# Mutating a minibinder against a bacterial four helix bundle protein

The target was a four helix bundle protein from bacteria.

Target sequence: MSVIVSKRKISSMQFYKTARDLRRDVTKMLEQMFCDESKFCYSRGLEYYIQTRILDLLGNMMEAIVSANEIYPTTTEEVTQRKLLQNKSIGCVCNLENELEYLVDLYPEKIRQVIMFVDVIDHEKKLLRRWKQSNSKILKTIQGK

Starting binder sequence: MRRRRGRESSAAENPRQLRYVERALEERRGVPEAVMDALERVNSRTAHRIVRLLRRYGASSFLIRLAERYIKYYLD

Backbone model:
Amino acid sequence: MSVIVSKRKISSMQFYKTARDLRRDVTKMLEQMFCDESKFCYSRGLEYYIQTRILDLLGNMMEAIVSANEIYPTTTEEVTQRKLLQNKSIGCVCNLENELEYLVDLYPEKIRQVIMFVDVIDHEKKLLRRWKQSNSKILKTIQGK
Amino acid sequence: MRRRRGRESSAAENPRQLRYVERALEERRGVPEAVMDALERVNSRTAHRIVRLLRRYGASSFLIRLAERYIKYYLD
Repeated sequence: MSVIVSKRKISSMQFYKTARDLRRDVTKMLEQMFCDESKFCYSRGLEYYIQTRILDLLGNMMEAIVSANEIYPTTTEEVTQRKLLQNKSIGCVCNLENELEYLVDLYPEKIRQVIMFVDVIDHEKKLLRRWKQSNSKILKTIQGK
Repeated sequence: MRRRRGRESSAAENPRQLRYVERALEERRGVPEAVMDALERVNSRTAHRIVRLLRRYGASSFLIRLAERYIKYYLD
């Protein structure tokens, strides 16, 4: 039996920790942003829709990260599947940016809260892209290079 | 000839939009001076945070789009 050294390092990597913290913190922002019972309501369906979109993107981001991390590729096809999941996580972060811009389009005063996430979102995108590039070494090892 | 910190010296320098903010996108760090001056005049913590982020990260597309929205809603 052998322990895969890269698995342990990936599990402790900043791309996972940063993504988890991003999801937690955006979720808390949404909770505070739309938790005002003094409001009518007539716009509650829209608030719910936007929250659902953002929460789904964050959940899908985490799902793609965890699923990619659980692939221990021994074939070229497994490397490809790993890369597709890593790309999905990056796409979820980019779509999160788009949804946050839309949130600000609809509720301009919320920019004060949204701007707080620029640093961590930029950082997470960089970390995920670096993680995706790790497949080049793995592929060479599989192909005997 | 040494290219600037744009990574790519290709002459696609002017598909960038003619708006004051987006004209500097090709430089990655270039936000028009007028945009920075306008944000500094607002005298709010949000505007100052946007200025600090623009100086630090340059013209990331997400940050530029947020800055444009702030300008539209608070300086127009």

All structures and changes in binding described here came from computational prediction, and none was measured in a laboratory.

## The edges of the interface

The first step, R45P in binder helix 3, left predicted affinity about the same. Neither arginine nor proline kept a steady contact with the target. Proline often disturbs a helix, but any such cost did not show in the ranking. The starting design remained the parent, the best design so far and the base for the next mutation.

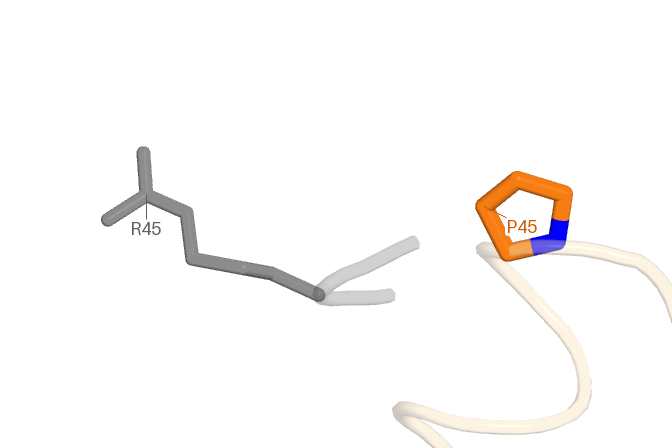
R45P, with the old binder laid onto the new pose, the old side chain in gray and the new in orange; target residues, blue in the close-ups, are too distant to appear here. In every panel, a dashed line is a polar contact in that particular model; a bond that most other predictions lack is treated as absent in the text.

Y70M, in helix 4, was predicted to be tolerated. The tyrosine had rested against the target's I111, and methionine offered a flexible nonpolar chain in place of its ring. The mutant's placement on the target was uncertain, so whether it kept that contact was unknown. The parent was retained.

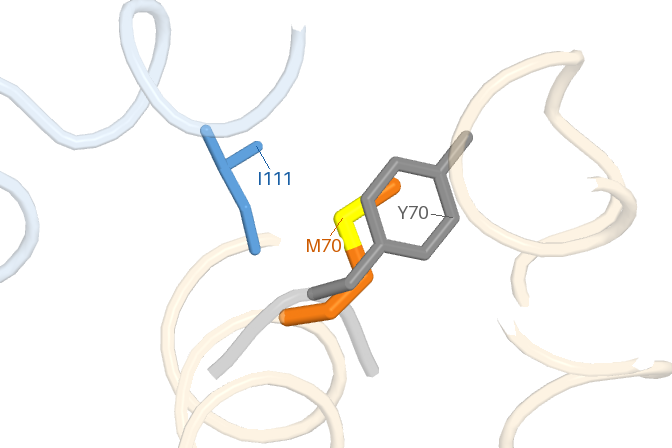
Y70M shown with target residue I111.

Further along helix 4, Y74H ranked level with the parent and was not adopted. Tyrosine had only grazed the target's P108, E109, I111 and R112, while the smaller histidine brushed P108 and E109. Such glancing contacts probably contributed little in this pose.

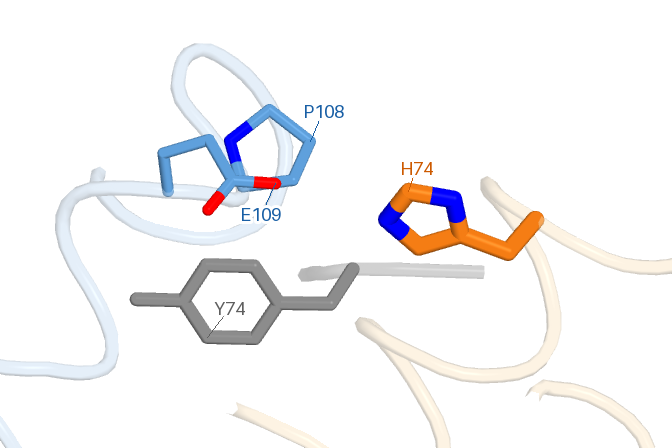
Y74H near target residues P108 and E109, with the old binder laid onto the new pose.

## Along the face of helix 4

F62M brought a predicted loss and was discarded. In the parent, F62 lay against the target's L100, V118 and I121, as well as E97 and E101, whose side chains have nonpolar stems. The methionine variant could not be positioned reliably. A plausible reading was that a broad, rigid ring covered this surface better than a thin, flexible chain.

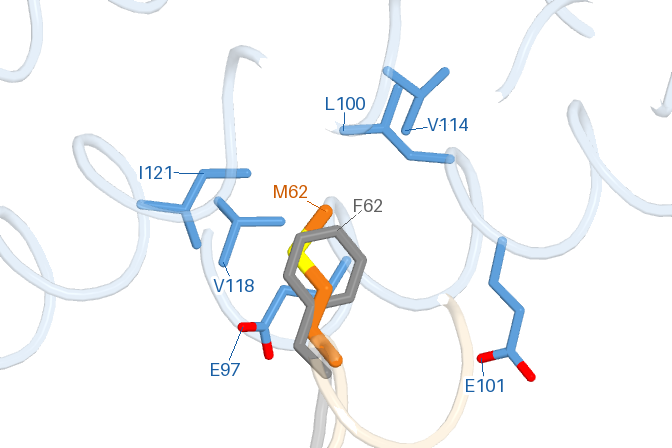
F62M among target residues E97, L100, E101, V114, V118 and I121.

With R69T, predicted affinity hardly moved. The binder's R69 had lain against the target's E101, V104 and D105 and formed salt bridges with both acids. Threonine kept only the V104 contact, while binder L66 gained a contact with V104 and binder Y73 one with E109. These may have compensated, or the salt bridges may have been worth little, as is common for charge pairs exposed to water. The parent stayed in place.

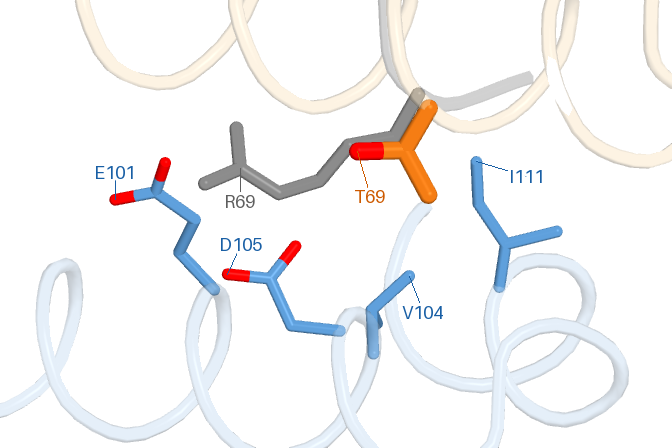
R69T with target residues E101, V104, D105 and I111.

Y73K produced neither a predicted gain nor a loss, and was not kept. Y73 had leaned on the target's P108, a typical pairing of an aromatic ring with proline. Lysine could in principle have reached nearby acids, but the model was too uncertain to establish any new contact.

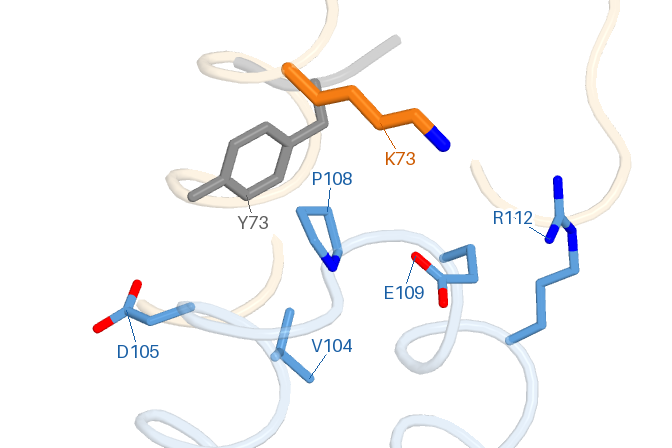
Y73K with target residues V104, D105, P108, E109 and R112.

## Side chains facing M116, I111 and the acidic patch

In helix 3, R49N was predicted to be neutral, leaving the parent unchanged. The long arginine had lain against the target's M116, whereas the short, uncharged asparagine only skimmed I115. The M116 contact therefore appeared dispensable.

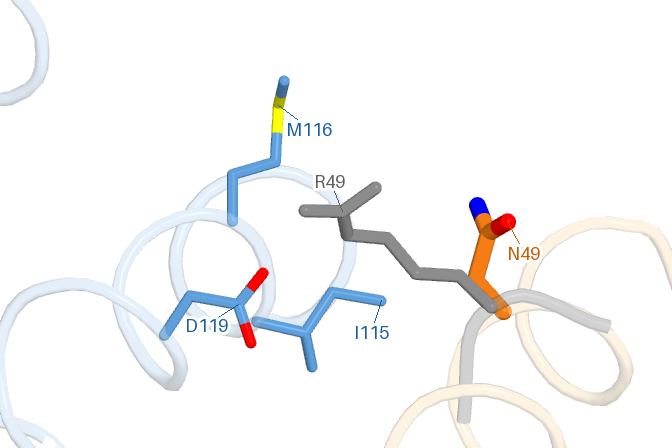
R49N near target residues I115, M116 and D119.

R69E, back in helix 4, ranked lower and was dropped. It put a negative charge where arginine had paired with the target's E101 and D105, and no dependable binding arrangement emerged. Since threonine had given up the same salt bridges without a predicted cost, repulsion from those acids was a likelier cause than the missing arginine.

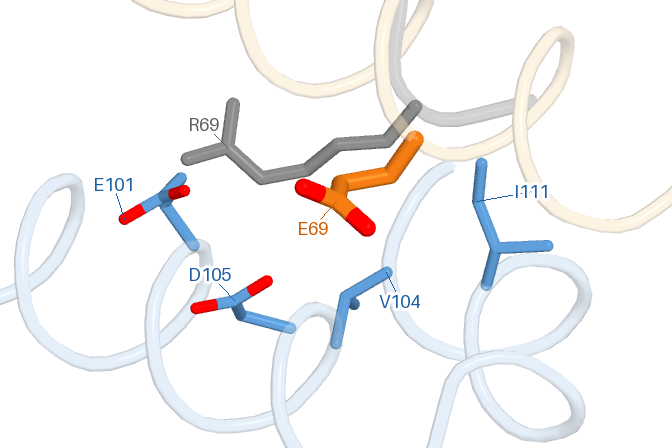
R69E with target residues E101, V104, D105 and I111.

For Y70Q, the prediction was again little change, and the parent stood. A polar amide replaced the ring that had met the target's I111, and the mutant's contacts could not be read with confidence. Together with Y70M, this suggested that the parent did not depend on an aromatic residue here.

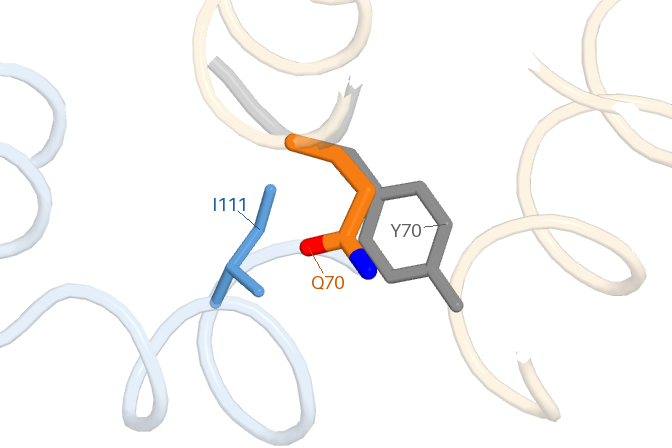
Y70Q beside target residue I111.

R49T ranked alongside the parent without displacing it. Like asparagine, threonine gave up the contact with the target's M116 and made only a faint one with I115. Once more, shortening this side chain and removing its charge seemed to matter little.

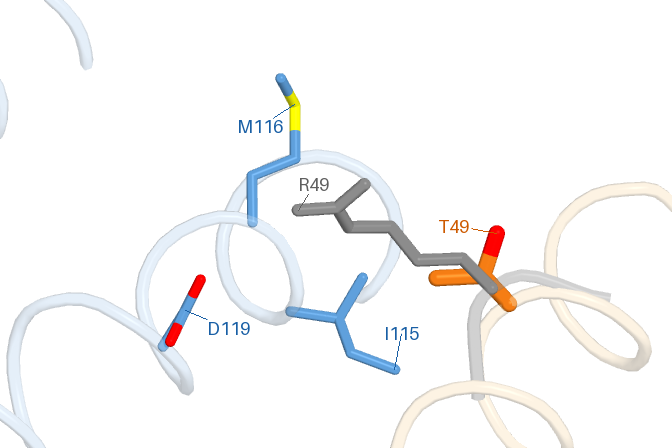
R49T near target residues I115, M116 and D119.

The conservative mutation R49K was also predicted to be tolerated and was not carried forward. Lysine preserved the positive charge and much of the length of the arginine that had met the target's M116, although its own placement was unresolved. Keeping the charge offered no more than removing it had.

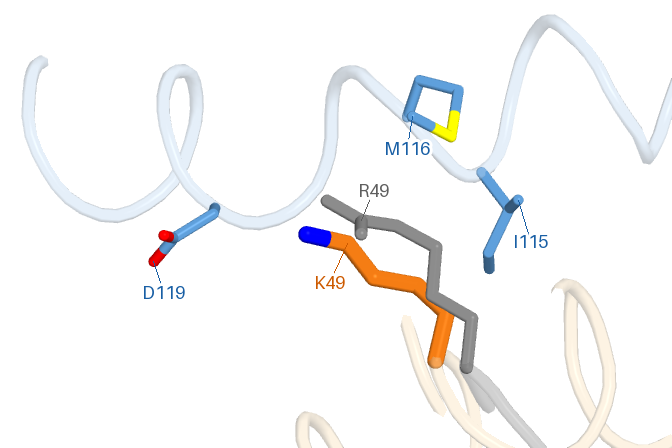
R49K near target residues I115, M116 and D119.

R65Y, in helix 4, made no appreciable difference to predicted affinity. Arginine had both lain against the target's E101 and formed a salt bridge with it. Tyrosine still rested on E101 and added a hydrogen bond to D105. One polar interaction had apparently been traded for another of similar value, and the parent kept R65.

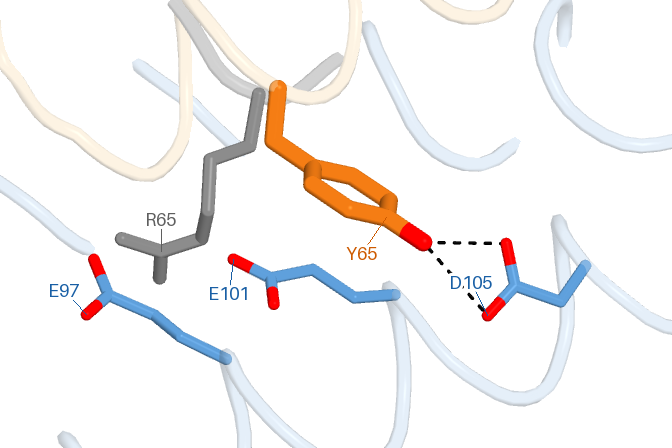
R65Y with target residues E97, E101 and D105.

## The nonpolar surface around V114 and V118

Predicted affinity decreased with L66V, which was rejected. In the parent, this helix 4 leucine sat against the target's V114 and I115. The valine variant had no trustworthy pose, so the explanation rested on chemistry. Valine is nonpolar but shorter, and its branching next to the backbone suits helices less well. It may have failed to fill the space that leucine occupied.

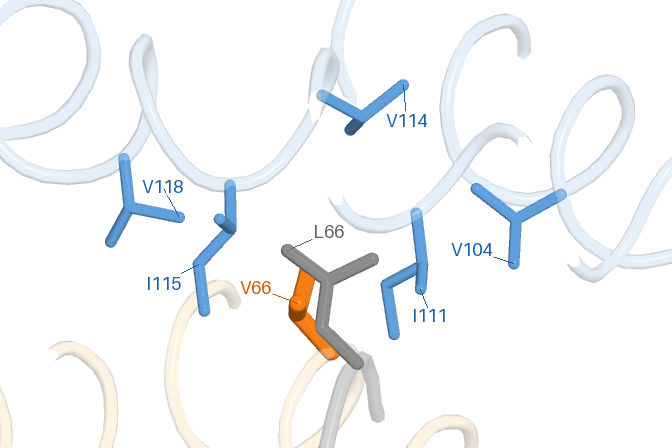
L66V among target residues V104, I111, V114, I115 and V118.

F62L was predicted to be damaging, so phenylalanine stayed. Leucine offered less surface than the ring that had stretched from the target's E97, L100 and E101 to V118 and I121, and the resulting complex was poorly defined. With both methionine and leucine ranking lower, nonpolar character alone seemed insufficient at position 62. Size and flatness probably mattered too.

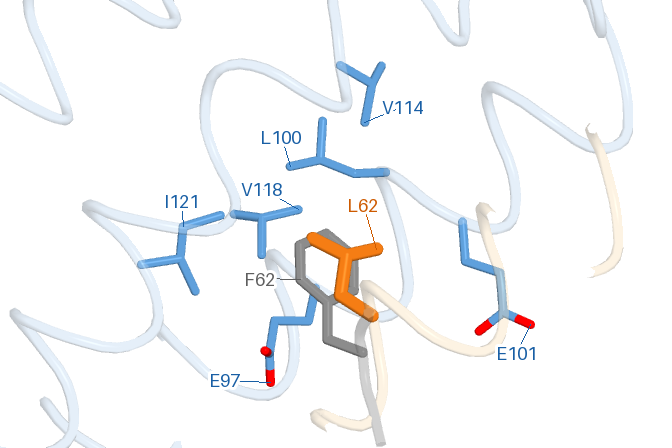
F62L among target residues E97, L100, E101, V114, V118 and I121.

L66E ranked below the parent and was set aside. It introduced a carboxylate where leucine had met the target's V114 and I115, and the prediction did not settle on a clear pose. Burying a charge against nonpolar side chains strips away its water without supplying a partner, which could account for the loss.

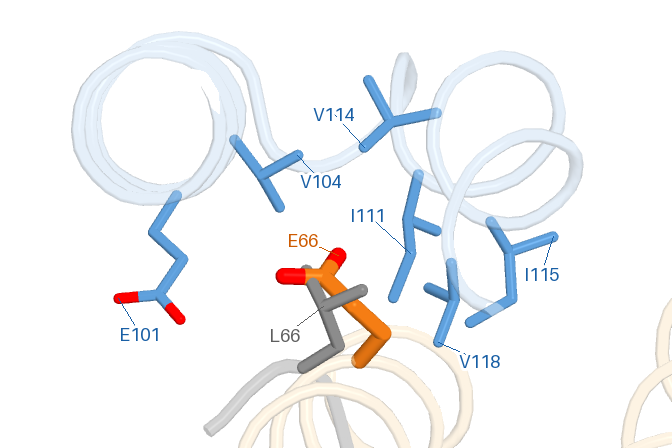
L66E among target residues E101, V104, I111, V114, I115 and V118.

## Between the acidic patch and D119

R69A gave a predicted gain and became the new parent. Alanine surrendered the arginine's contacts with the target's E101, V104 and D105, salt bridges included, and touched P108 instead. Other binder residues adjusted: R65 gained a salt bridge with D105, Y57 met V118, and F62 gained V114 while losing I121. L66 lost its contact with V114.

A small, helix-favoring side chain may have let helix 4 settle more comfortably while R65 took over the pairing with D105. That reading also fitted the other variants at position 69. Threonine, which ranked level, is less suited to a helix, and glutamate, which ranked lower, brought a negative charge to an acidic surface.

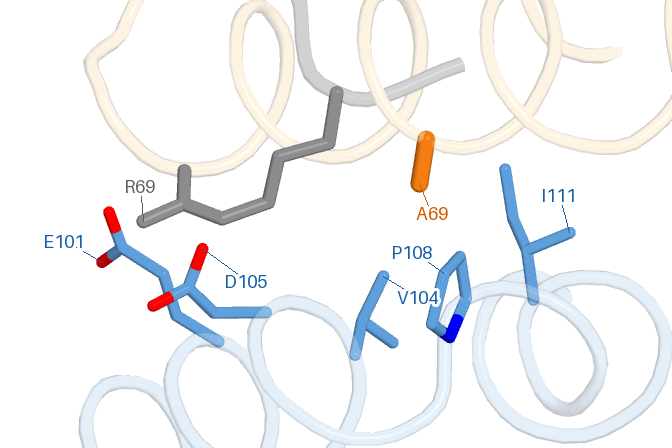
R69A with target residues E101, V104, D105, P108 and I111.

On this new parent, R49E increased predicted affinity and was carried forward with R69A. R49 had by then been lying against the target's I115 and M116. Glutamate kept only I115 and came close to the like charge of D119, which would ordinarily be unfavorable. However, the binder's R52 gained a salt bridge with D119.

The glutamate's own contacts did not explain the gain. It may have helped orient R52, about one helical turn away, in a way that asparagine, threonine and lysine did not. Those mutations had been tested before R69A, however, so the comparison was imperfect.

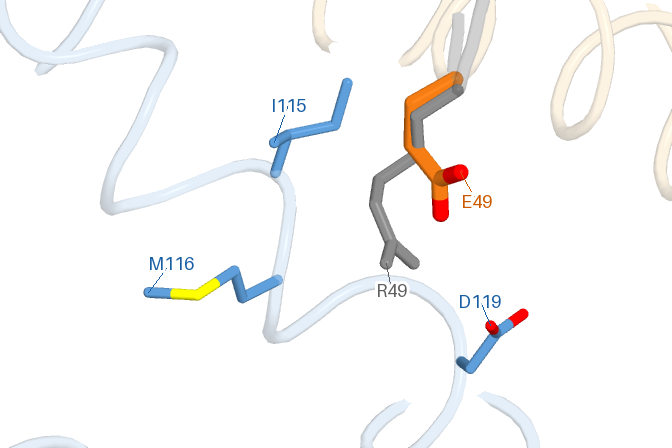
R49E near target residues I115, M116 and D119.

T46D, also in helix 3, ranked far higher and joined R49E and R69A in the parent. Threonine had rested against the target's R112, but aspartate held no steady contact with the target, and the binder shifted its pose. P32, in binder helix 2, came to lie against I115, V118 and D119. E49 left both I115 and its awkward position near D119, and the salt bridge between R52 and D119 disappeared.

Although an aspartate near an arginine might suggest a salt bridge, none was seen. The large predicted gain more likely came from the rearrangement, which brought helix 2 onto the target. The contacts did not reveal why aspartate prompted it.

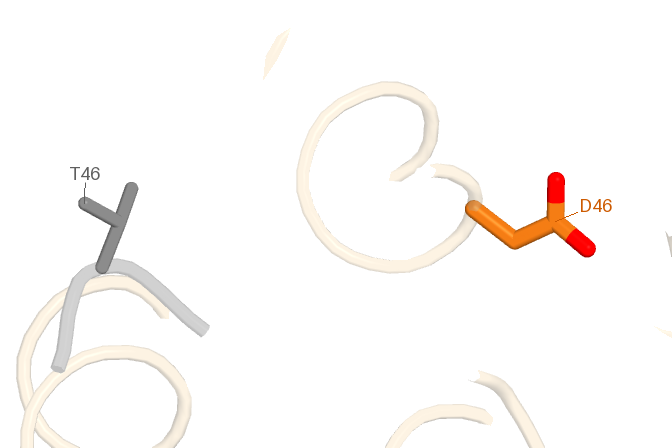
T46D, with the old binder laid onto the new pose and no target residue close enough to be drawn.

L66D caused a large predicted loss and was not retained. In the shifted parent, L66 again sat against the target's V114 and I115, whereas the aspartate variant could not be placed with any assurance. Aspartate is short, charged and poor at supporting a helix, so it probably combined the drawbacks of valine and glutamate. Its larger loss came from a different parent, so the sizes were not strictly comparable.

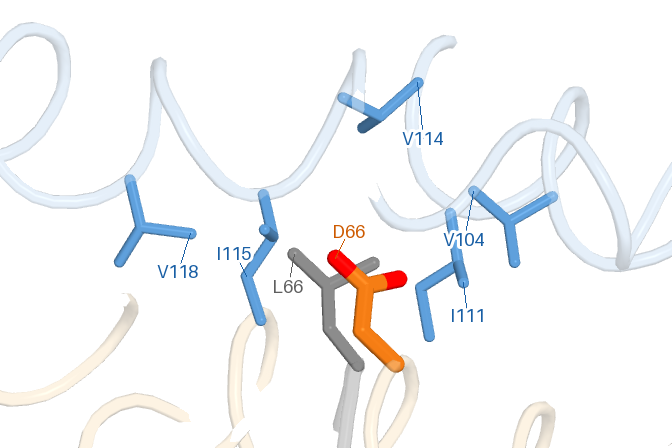
L66D among target residues V104, I111, V114, I115 and V118.

## The interface as a whole

The best design carried T46D, R49E and R69A. It ranked far above the starting binder, and its interface was predicted with confidence.

Final binder sequence: MRRRRGRESSAAENPRQLRYVERALEERRGVPEAVMDALERVNSRDAHEIVRLLRRYGASSFLIRLAEAYIKYYLD

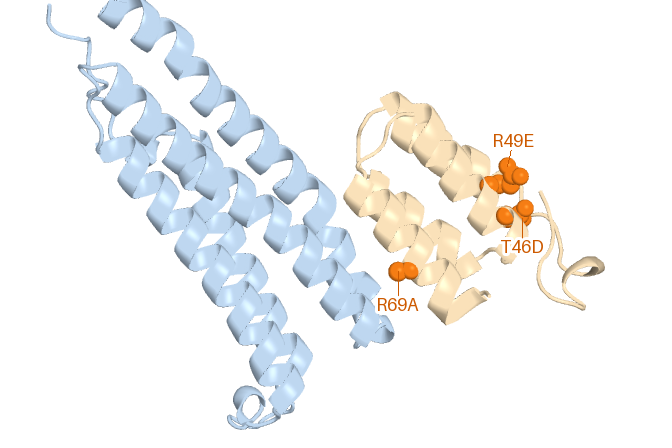
The whole final complex, with the target in pale blue, the binder in pale orange and the side chains that differ from the start as orange spheres.

In this model, binder helices 2 and 4 carried the interface, and none of the retained mutations lay at a main contact position. On helix 4, F62 covered the target's E97, L100, E101, V118 and I121, while L63 met I115 and V118, and L66 met V114 and I115. R65 rested on E101 and Y70 on I111. Y73 and Y74 both lay against P108, with Y73 hydrogen bonding to D105 and Y74 to the backbone of P108 and E109.

On helix 2, P32 met the target's I115, V118 and D119, and M36 met R112 and I115. E40 formed a salt bridge with R112, and E33 lay against M116, although close to the like charge of D119. These residues, like L63, were never mutated, so their individual importance remained untested.

The predictions favored a binder that covered the target's nonpolar surface with well-fitting side chains, above all a large aromatic ring at position 62 and leucine at 66. They also favored a small alanine at 69 and acids at 49 and 46, which seemed to act indirectly, the latter through the pose. Positions 65, 70, 73 and 74 accepted the substitutions tried, though only before that pose shifted. The changes to avoid, according to the predictions, were smaller nonpolar side chains at 62 or 66, an acid at 66 against the target's V114 and I115, and an acid at 69 facing its E101 and D105.